Side-chain changes in a minibinder against a bacterial WYL domain-containing protein

The binder covers a surface formed by several strands of the target, their adjoining loops and residues near both ends of the chain. This surface mixes aromatic and charged side chains. The binder has 74 residues and three helices.

Target sequence: MQRQALPPDFEETRDTTAQDLESVPDINLDAVHMLERCMAEYHIAEVDYAEPDDRPATIRIRPAFIRTSKARNLVAWGFPVGADHWIDLRLDRIRDVRDTGEVFQPRW

Starting binder sequence: QVTAKDIRSLAGKLMREYIKDPQVRDAIIDAVDENGVPSEPGEPDVVLSDKTVKKVLKALNKAVKAAEKVLAAQ

The predicted pose of the binder on its target:
């Protein structure tokens, strides 16, 4: 079985690798690894995040995946608890991640 | 009146339908990001101009039609 190629305005993409993470300065790798564990286990993550004006926030999120943006920013994509919309968390703004142990049902 | 949050909710629903195909999933995300719809936490929700709404909906529809074409060829 062979998939037809996507149209030209669809770029090939890949999941973020360890090499990609090491190439971005100021990333808390321990926090990112915890976020990746929450993604794999379907656990709600509690994320300490620096919002755009450096205001600290704690965000409870159902994390889905990490991607590389066109600006070479690494972002974690997910749905905040209680929301039906997604958000991007820039990895360089993540200060800490805790596994809450709460299991969610991925609707994806 | 369409807001950034409305677009992210629509795009999220579409991504859930296509999440198993990373290329389609990422095309949906790129349609939102390239047309300037805020997605970062802490940003206030904004009402989008009619021009922005038309552009992002056109890009989203293009991504979905491309996905349907690929799936139909299988």
């Amino acid at each position: 079985m062979q998939r037809q190629a996507l149209p030209p305005d669809f770029e090939e993409t890949r999941d973020t690798t360890a090499q990609d993470l090491e190439s971005v300065p100021d990333i808390n790798l321990d926090a990112v690894h915890m976020l990746e564990r929450c993604m794999a286990e379907y656990h709600i993550a509690e994320v300490d995040y620096a919002e755009p004006d450096d205001r600290p926030a704690t965000i409870r999120i159902r994390p889905a995946f990490i991607r590389t943006s066109k600006a070479r920013n690494l972002v974690a994509w997910g749905f905040p608890v209680g929301a039906d919309h997604w958000i991007d968390l820039r990895l360089d703004r993540i200060r800490d991640v805790r596994d809450t142990g709460e299991v969610f049902q991925p609707r994806w | 009146q369409v807001t950034a949050k409305d677009i992210r909710s629509l795009a999220g629903k579409l991504m859930r339908e296509y999440i198993k195909d990373p290329q389609v999933r990422d095309a949906i995300i790129d349609a939102v990001d390239e047309n300037g719809v805020p997605s970062e936490p802490g940003e206030p929700d904004v009402v989008l101009s009619d021009k922005t709404v038309k552009k992002v909906l056109k890009a989203l529809n293009k991504a979905v039609k491309a996905a349907e074409k690929v799936l139909a060829a299988q």

All structures and outcomes here are computed predictions, not laboratory measurements. Each candidate makes two changes to the binder and is compared with the reference, the best design up to that point, initially the starting sequence.

With R to M at position 16 and K to V at position 62, the binder is expected to bind less avidly than the reference. In the reference, binder R16 lies against target R107 and W108, and binder K62 forms a salt bridge with target D9. Both replacements remove a positive charge, but the candidate has no reliable pose to show which matters.

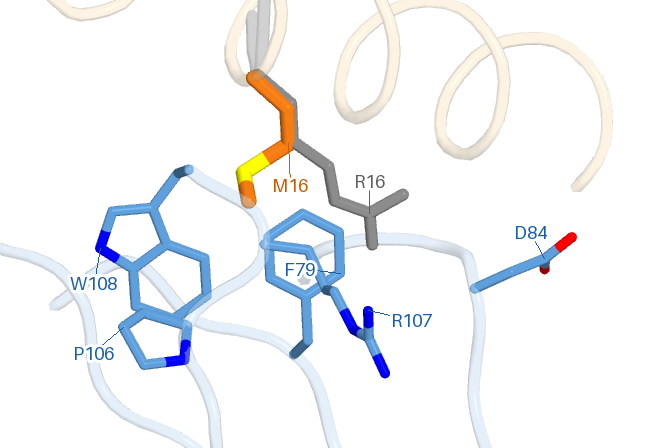
R to M at position 16, overlaid on the reference pose near target R107 and W108, with the old side chain gray, the new one orange and target residues blue. Only one of the repeated predictions is pictured each time, with dashes for its possible hydrogen bonds; the discussion ignores those that don't recur across predictions.

Changing S to G at position 39 and P to E at position 44 is predicted to improve binding. Binder G39 gives up the serine's contacts with target W86 and D88 but retains the backbone hydrogen bond to D88. Binder E44 reaches target H85, where proline had no stable contact. Binder R8 gains a salt bridge with target D88, possibly because the serine no longer competes for it. This candidate becomes the reference.

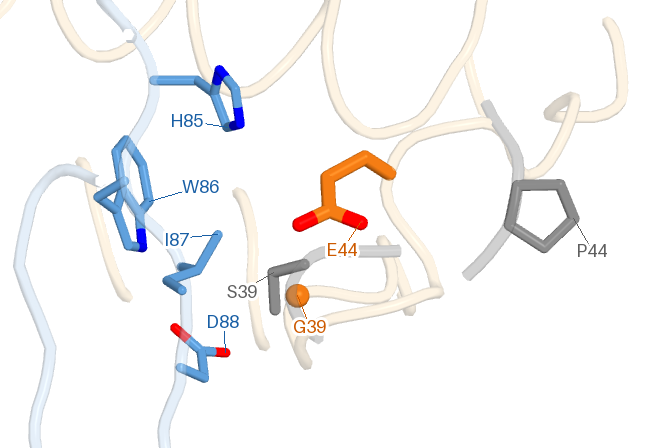
S to G at position 39 and P to E at position 44, with target H85, W86 and D88.

Carrying V to I at position 32 and D to V at position 33, the binder is predicted to attach more firmly. The larger binder I32 still rests on target W86. Binder V33 forfeits a salt bridge with target R67 and a hydrogen bond to the target K70 backbone, but it also removes a negative charge near target D88. Better packing or reduced repulsion could explain the gain. Both changes are kept.

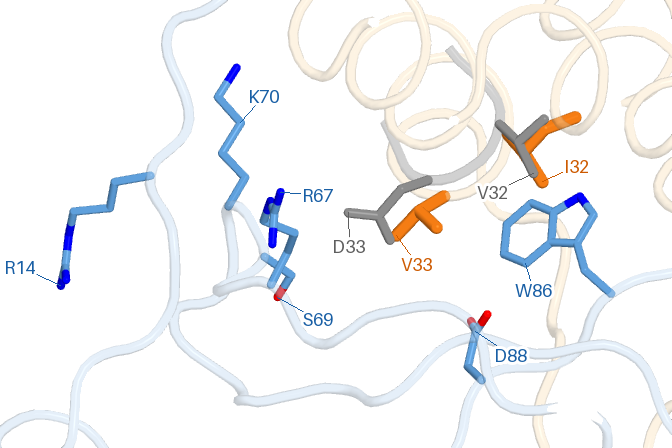
V to I at position 32 and D to V at position 33, with target R67, K70, W86 and D88.

The binder is next altered by I to N at position 32 and G to M at position 42. Its predicted grip loosens greatly, and no dependable pose emerges. Asparagine puts a polar amide where isoleucine covered target W86, and methionine adds bulk where glycine only grazed target E51. Either may be poorly accommodated.

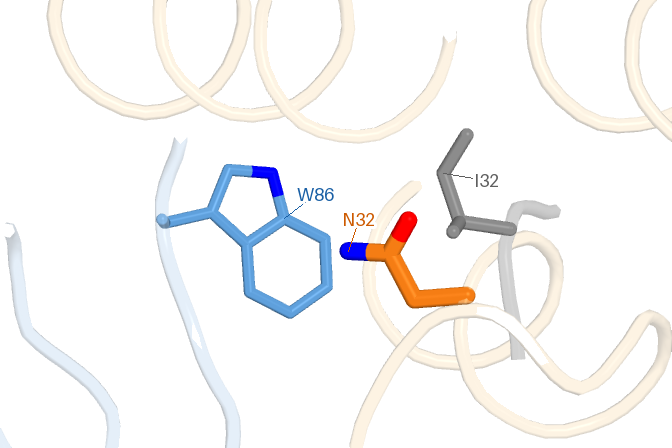
I to N at position 32, overlaid on the reference pose beside target W86.

Following G to S at position 42 and A to Y at position 66, modelled binding is sharply reduced. Binder S42 hydrogen-bonds to target E51, and binder Y66 meets target L6 instead of P7 and F10. However, the pose shifts and binder R16 loses target F79, D84 and W108, which may outweigh the new contacts.

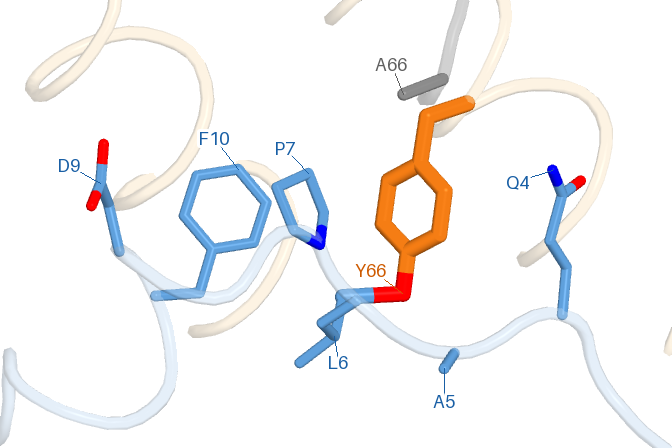
A to Y at position 66, with target L6, P7 and F10.

The candidate with I to G at position 19 and A to Y at position 66 is expected to bind less avidly. Binder I19 had covered target F65 and W108, whereas neither new residue makes a lasting contact. Binder R16 again loses the same partners. The pairing leaves the role of each change unresolved.

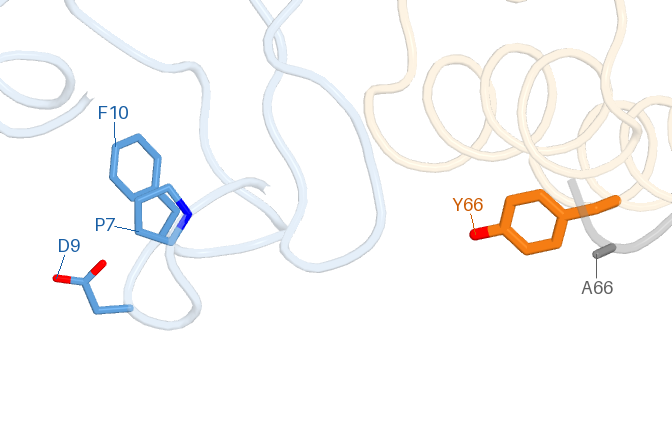
A to Y at position 66, with target P7, D9 and F10.

Changing K to I at position 20 and V to A at position 24 is predicted to impair binding severely. Binder K20 had touched target W108 and binder V24 target F10. Both contacts disappear and the binder moves, suggesting that one or both helped position the start of the second helix.

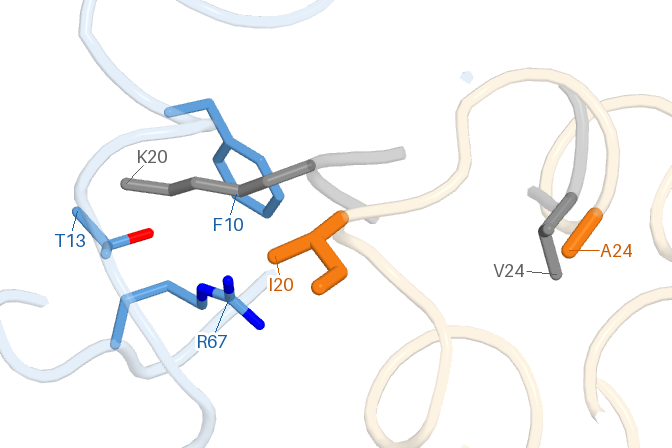
K to I at position 20 and V to A at position 24, with the old binder overlaid on the new pose near target F10, T13 and R67.

Carrying E to K at position 40 and A to L at position 73, the binder is predicted to attach far less firmly and has no well-defined pose. Binder A73 had rested on target Q4. Binder E40 had hydrogen-bonded to target Y49, lain against P52 and R90, and paired with R93. Lysine between those two arginines would probably be repelled.

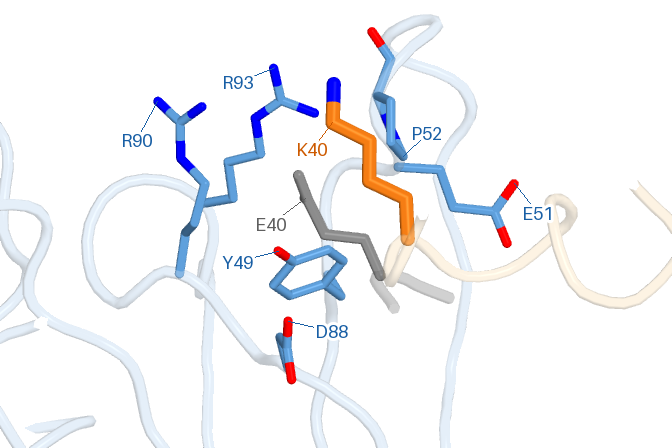
E to K at position 40, overlaid on the reference pose near target Y49, R90 and R93.

Another candidate combines R to W at position 16 with I to T at position 29. The modelled grip loosens. Binder W16 keeps target F79 and R107 but loses W108 and the hydrogen bond to the D84 backbone. Binder T29 keeps target W77 but loses F65, consistent with a smaller, more polar side chain covering the aromatic surface less well.

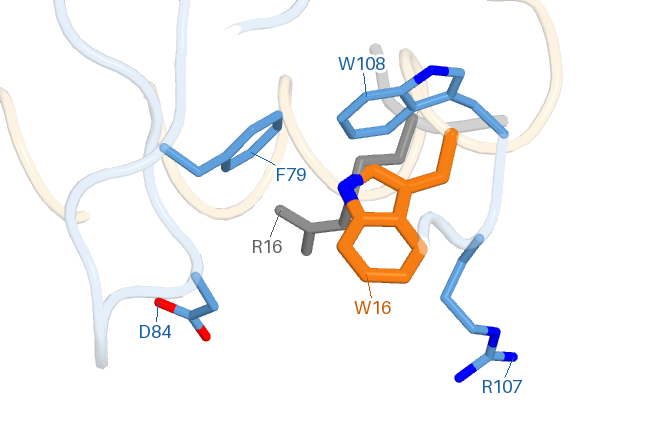
R to W at position 16, with target F79, D84, R107 and W108.

After R to V at position 8 and R to W at position 25, predicted binding falls steeply, and the binder cannot be placed reliably. Valine cannot reproduce the salt bridge from binder R8 to target D88, and it has less reach toward target W86. Tryptophan may also be too rigid to replace binder R25 against target F65.

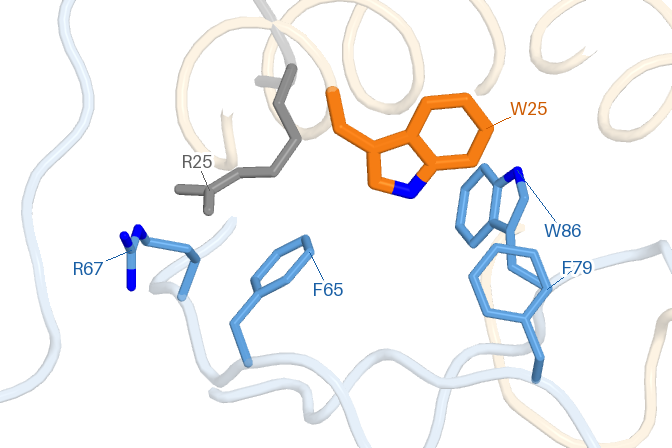
R to W at position 25, overlaid on the reference pose near target F65, R67 and W86.

With A to G at position 11 and I to G at position 19, the binder is expected to bind more avidly. Binder position 11 only brushes target W86 before and after, and G19 retains just a trace of the isoleucine's contact with target W108. Binder M15 now reaches target W77 and W108, perhaps using the vacated space, although binder R16 loses contacts. G19 also occurred in a poorer candidate, so its effect may depend on context. This candidate becomes the reference.

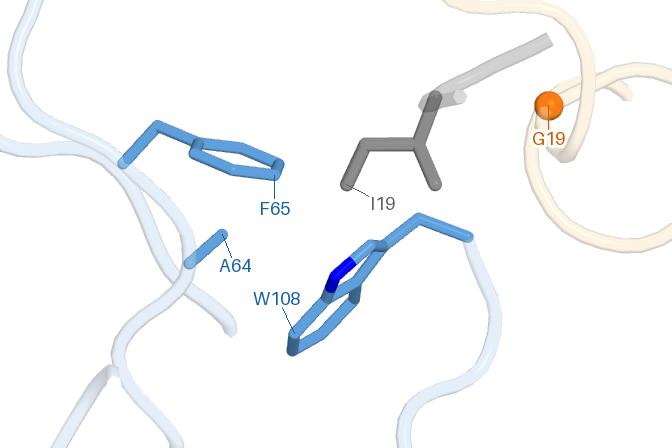
I to G at position 19, with target F65 and W108.

Changing A to V at position 27 and P to W at position 41 is predicted to impair binding greatly. Binder V27 loses alanine's slight contact with target F10. Binder P41 had nestled among target Y49, I59, I87 and L89, and tryptophan gives up L89 while adding P80 and a hydrogen bond to E51. Binder M15 meanwhile loses target W77 and W108, so the larger ring may fit at the expense of packing elsewhere.

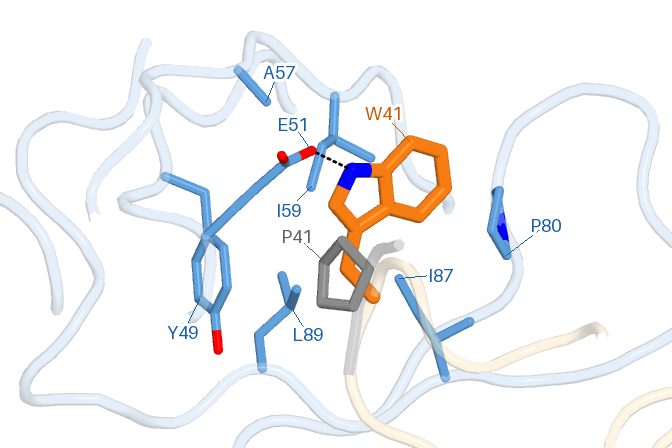
P to W at position 41, with target Y49, E51, I59, I87 and L89.

Carrying S to R at position 9 and P to D at position 41, the binder is predicted to attach much less firmly. Binder R9 turns a marginal contact with target D84 into a salt bridge. Binder D41, however, abandons the nonpolar pocket and lies near the like-charged target E51, which is the likelier source of the decline.

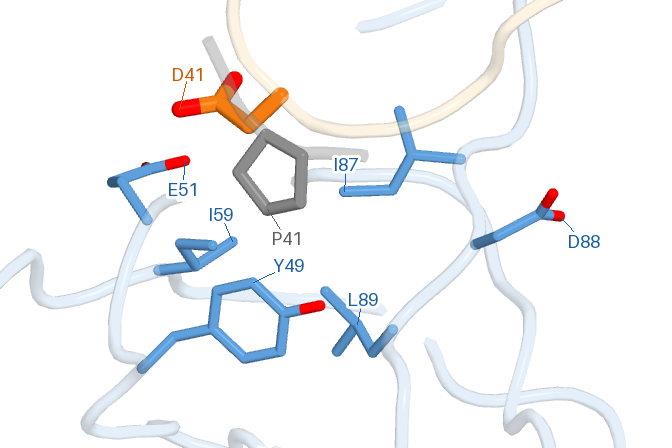
P to D at position 41, with target Y49, E51, I59 and L89.

The binder is then altered by D to N at position 30 and E to S at position 40. Its computed grip loosens markedly, and the pose shifts. Binder N30 offers target R67 a hydrogen bond in place of a salt bridge. Binder S40 loses the glutamate's contacts with target Y49, P52, R90 and R93, again suggesting that a long acid suits this site.

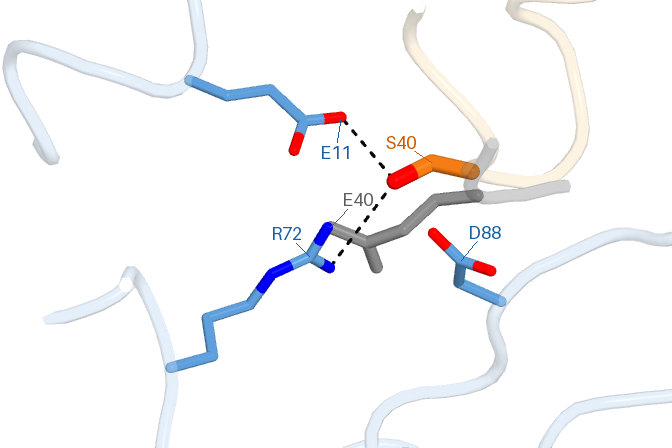
E to S at position 40, with the old binder overlaid on the new pose near target E11, R72 and D88.

Following V to E at position 33 and A to Y at position 66, predicted binding is enhanced. Valine had scarcely reached target D88, whereas binder E33 pairs with target R67, which binder D30 releases. It also lies against target S69 and K70 and hydrogen-bonds to the K70 backbone. Being longer than the original aspartate, it may hold its charge clear of target D88. Binder Y66 adds a contact with target L6, though its presence in two poorer candidates makes E33 the more plausible contributor. Both changes are kept.

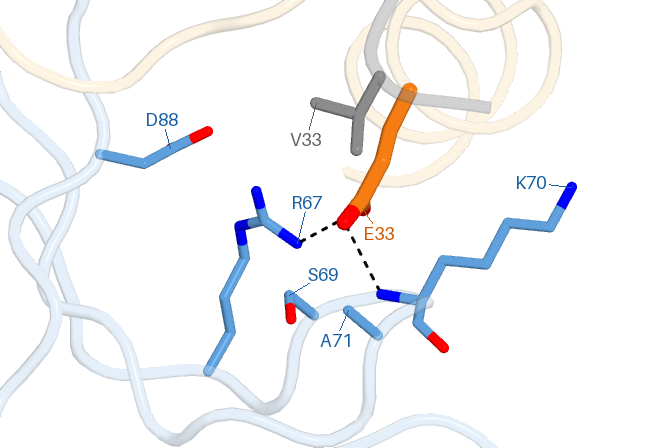
V to E at position 33, with target R67, S69, K70 and D88.

The candidate with G to Y at position 11 and P to D at position 41 is expected to bind far less avidly, and its pose is uncertain. Tyrosine may crowd target W86, which glycine only skimmed. Aspartate again puts a charge where proline met target Y49, E51, I59 and L89.

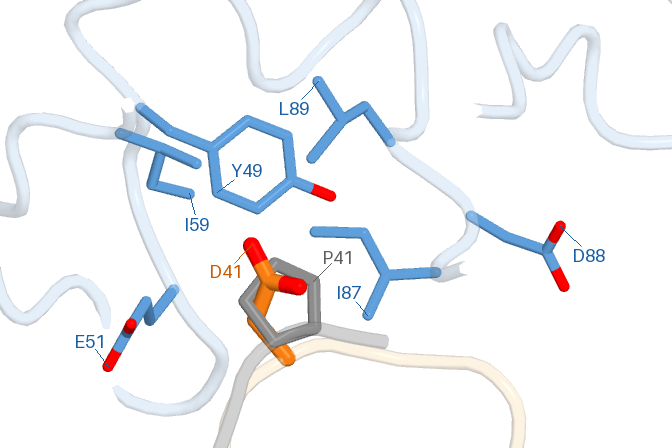
P to D at position 41, overlaid on the reference pose near target Y49, E51, I59 and L89.

Changing G to P at position 19 and G to N at position 39 is predicted to impair binding. Binder P19 loses a faint contact with target W108. Binder N39 preserves the backbone bond to target D88 and adds contacts with D88 and W86. Yet binder R8 loses its salt bridge to target D88, so a side chain at position 39 may obstruct that pairing.

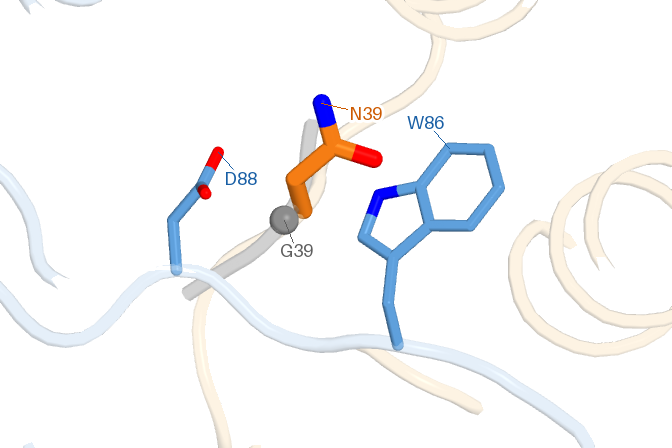
G to N at position 39, with target W86 and D88.

Carrying A to L at position 27 and G to R at position 39, the binder is predicted to attach far less firmly. Binder L27 trades target L6 for P7 and F10. Binder R39 keeps the backbone bond and takes over the salt bridge to target D88 from binder R8. It also brings positive charge near target R67, which may offset its new contacts.

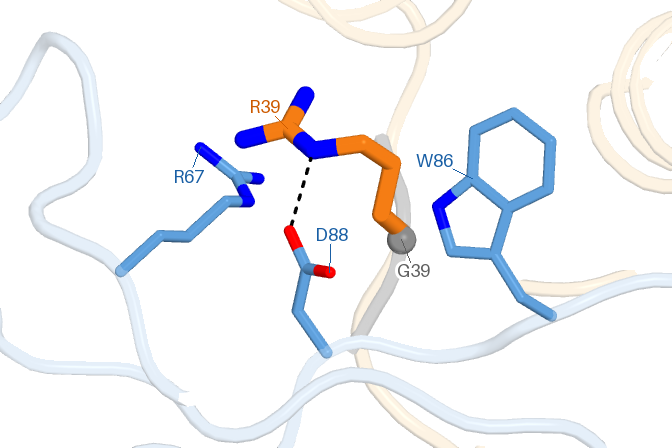
G to R at position 39, with target R67, W86 and D88.

The binder is altered by I to K at position 29 and E to Q at position 33. Its predicted grip loosens greatly, leaving no trustworthy pose. Lysine introduces positive charge where isoleucine lay against target R67, W77 and W86, while glutamine cannot form the salt bridge to R67. Both changes plausibly disfavor the same patch.

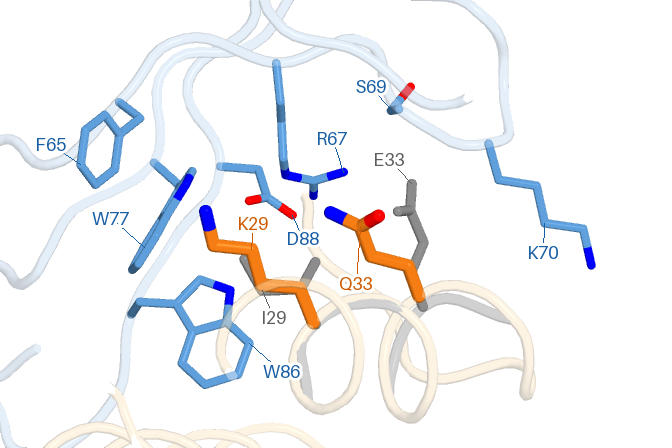
I to K at position 29 and E to Q at position 33, overlaid on the reference pose near target R67, K70, W77 and W86.

The best design overall is the candidate that introduced E33 with Y66. It also carries G11, G19, I32, G39 and E44. Its interface is modelled with confidence, and it is predicted to bind far better than the starting binder.

Final binder sequence: QVTAKDIRSLGGKLMREYGKDPQVRDAIIDAIEENGVPGEPGEEDVVLSDKTVKKVLKALNKAVKYAEKVLAAQ

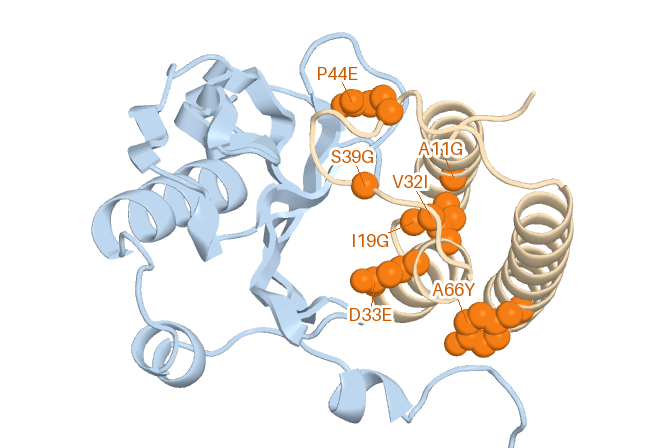
The final complex, with the target pale blue, the binder pale orange and side chains that differ from the start as orange spheres.

Because changes came in pairs, individual preferences remain inferences. The predictions favor nonpolar cover for target W77, F79, W86 and W108, supplied by binder M15, I28, I29 and I32, with R25 lying alongside. They favor a compact, nonpolar proline at binder position 41, against target Y49, I59 and L89. Around these sites, they favor complementary charges: glutamate at binder position 40 for target R93, glutamate at 33 for target R67, and arginine at 8 for target D88. Glycine at binder position 39 supplies a backbone bond to target D88 while apparently leaving room for that arginine.

The predictions disfavor designs with polar residues at binder positions 29 or 32, bulk or negative charge at 41, loss of the acid at 40, or a large side chain at 39. A new local contact tends not to help when established contacts elsewhere are lost with it.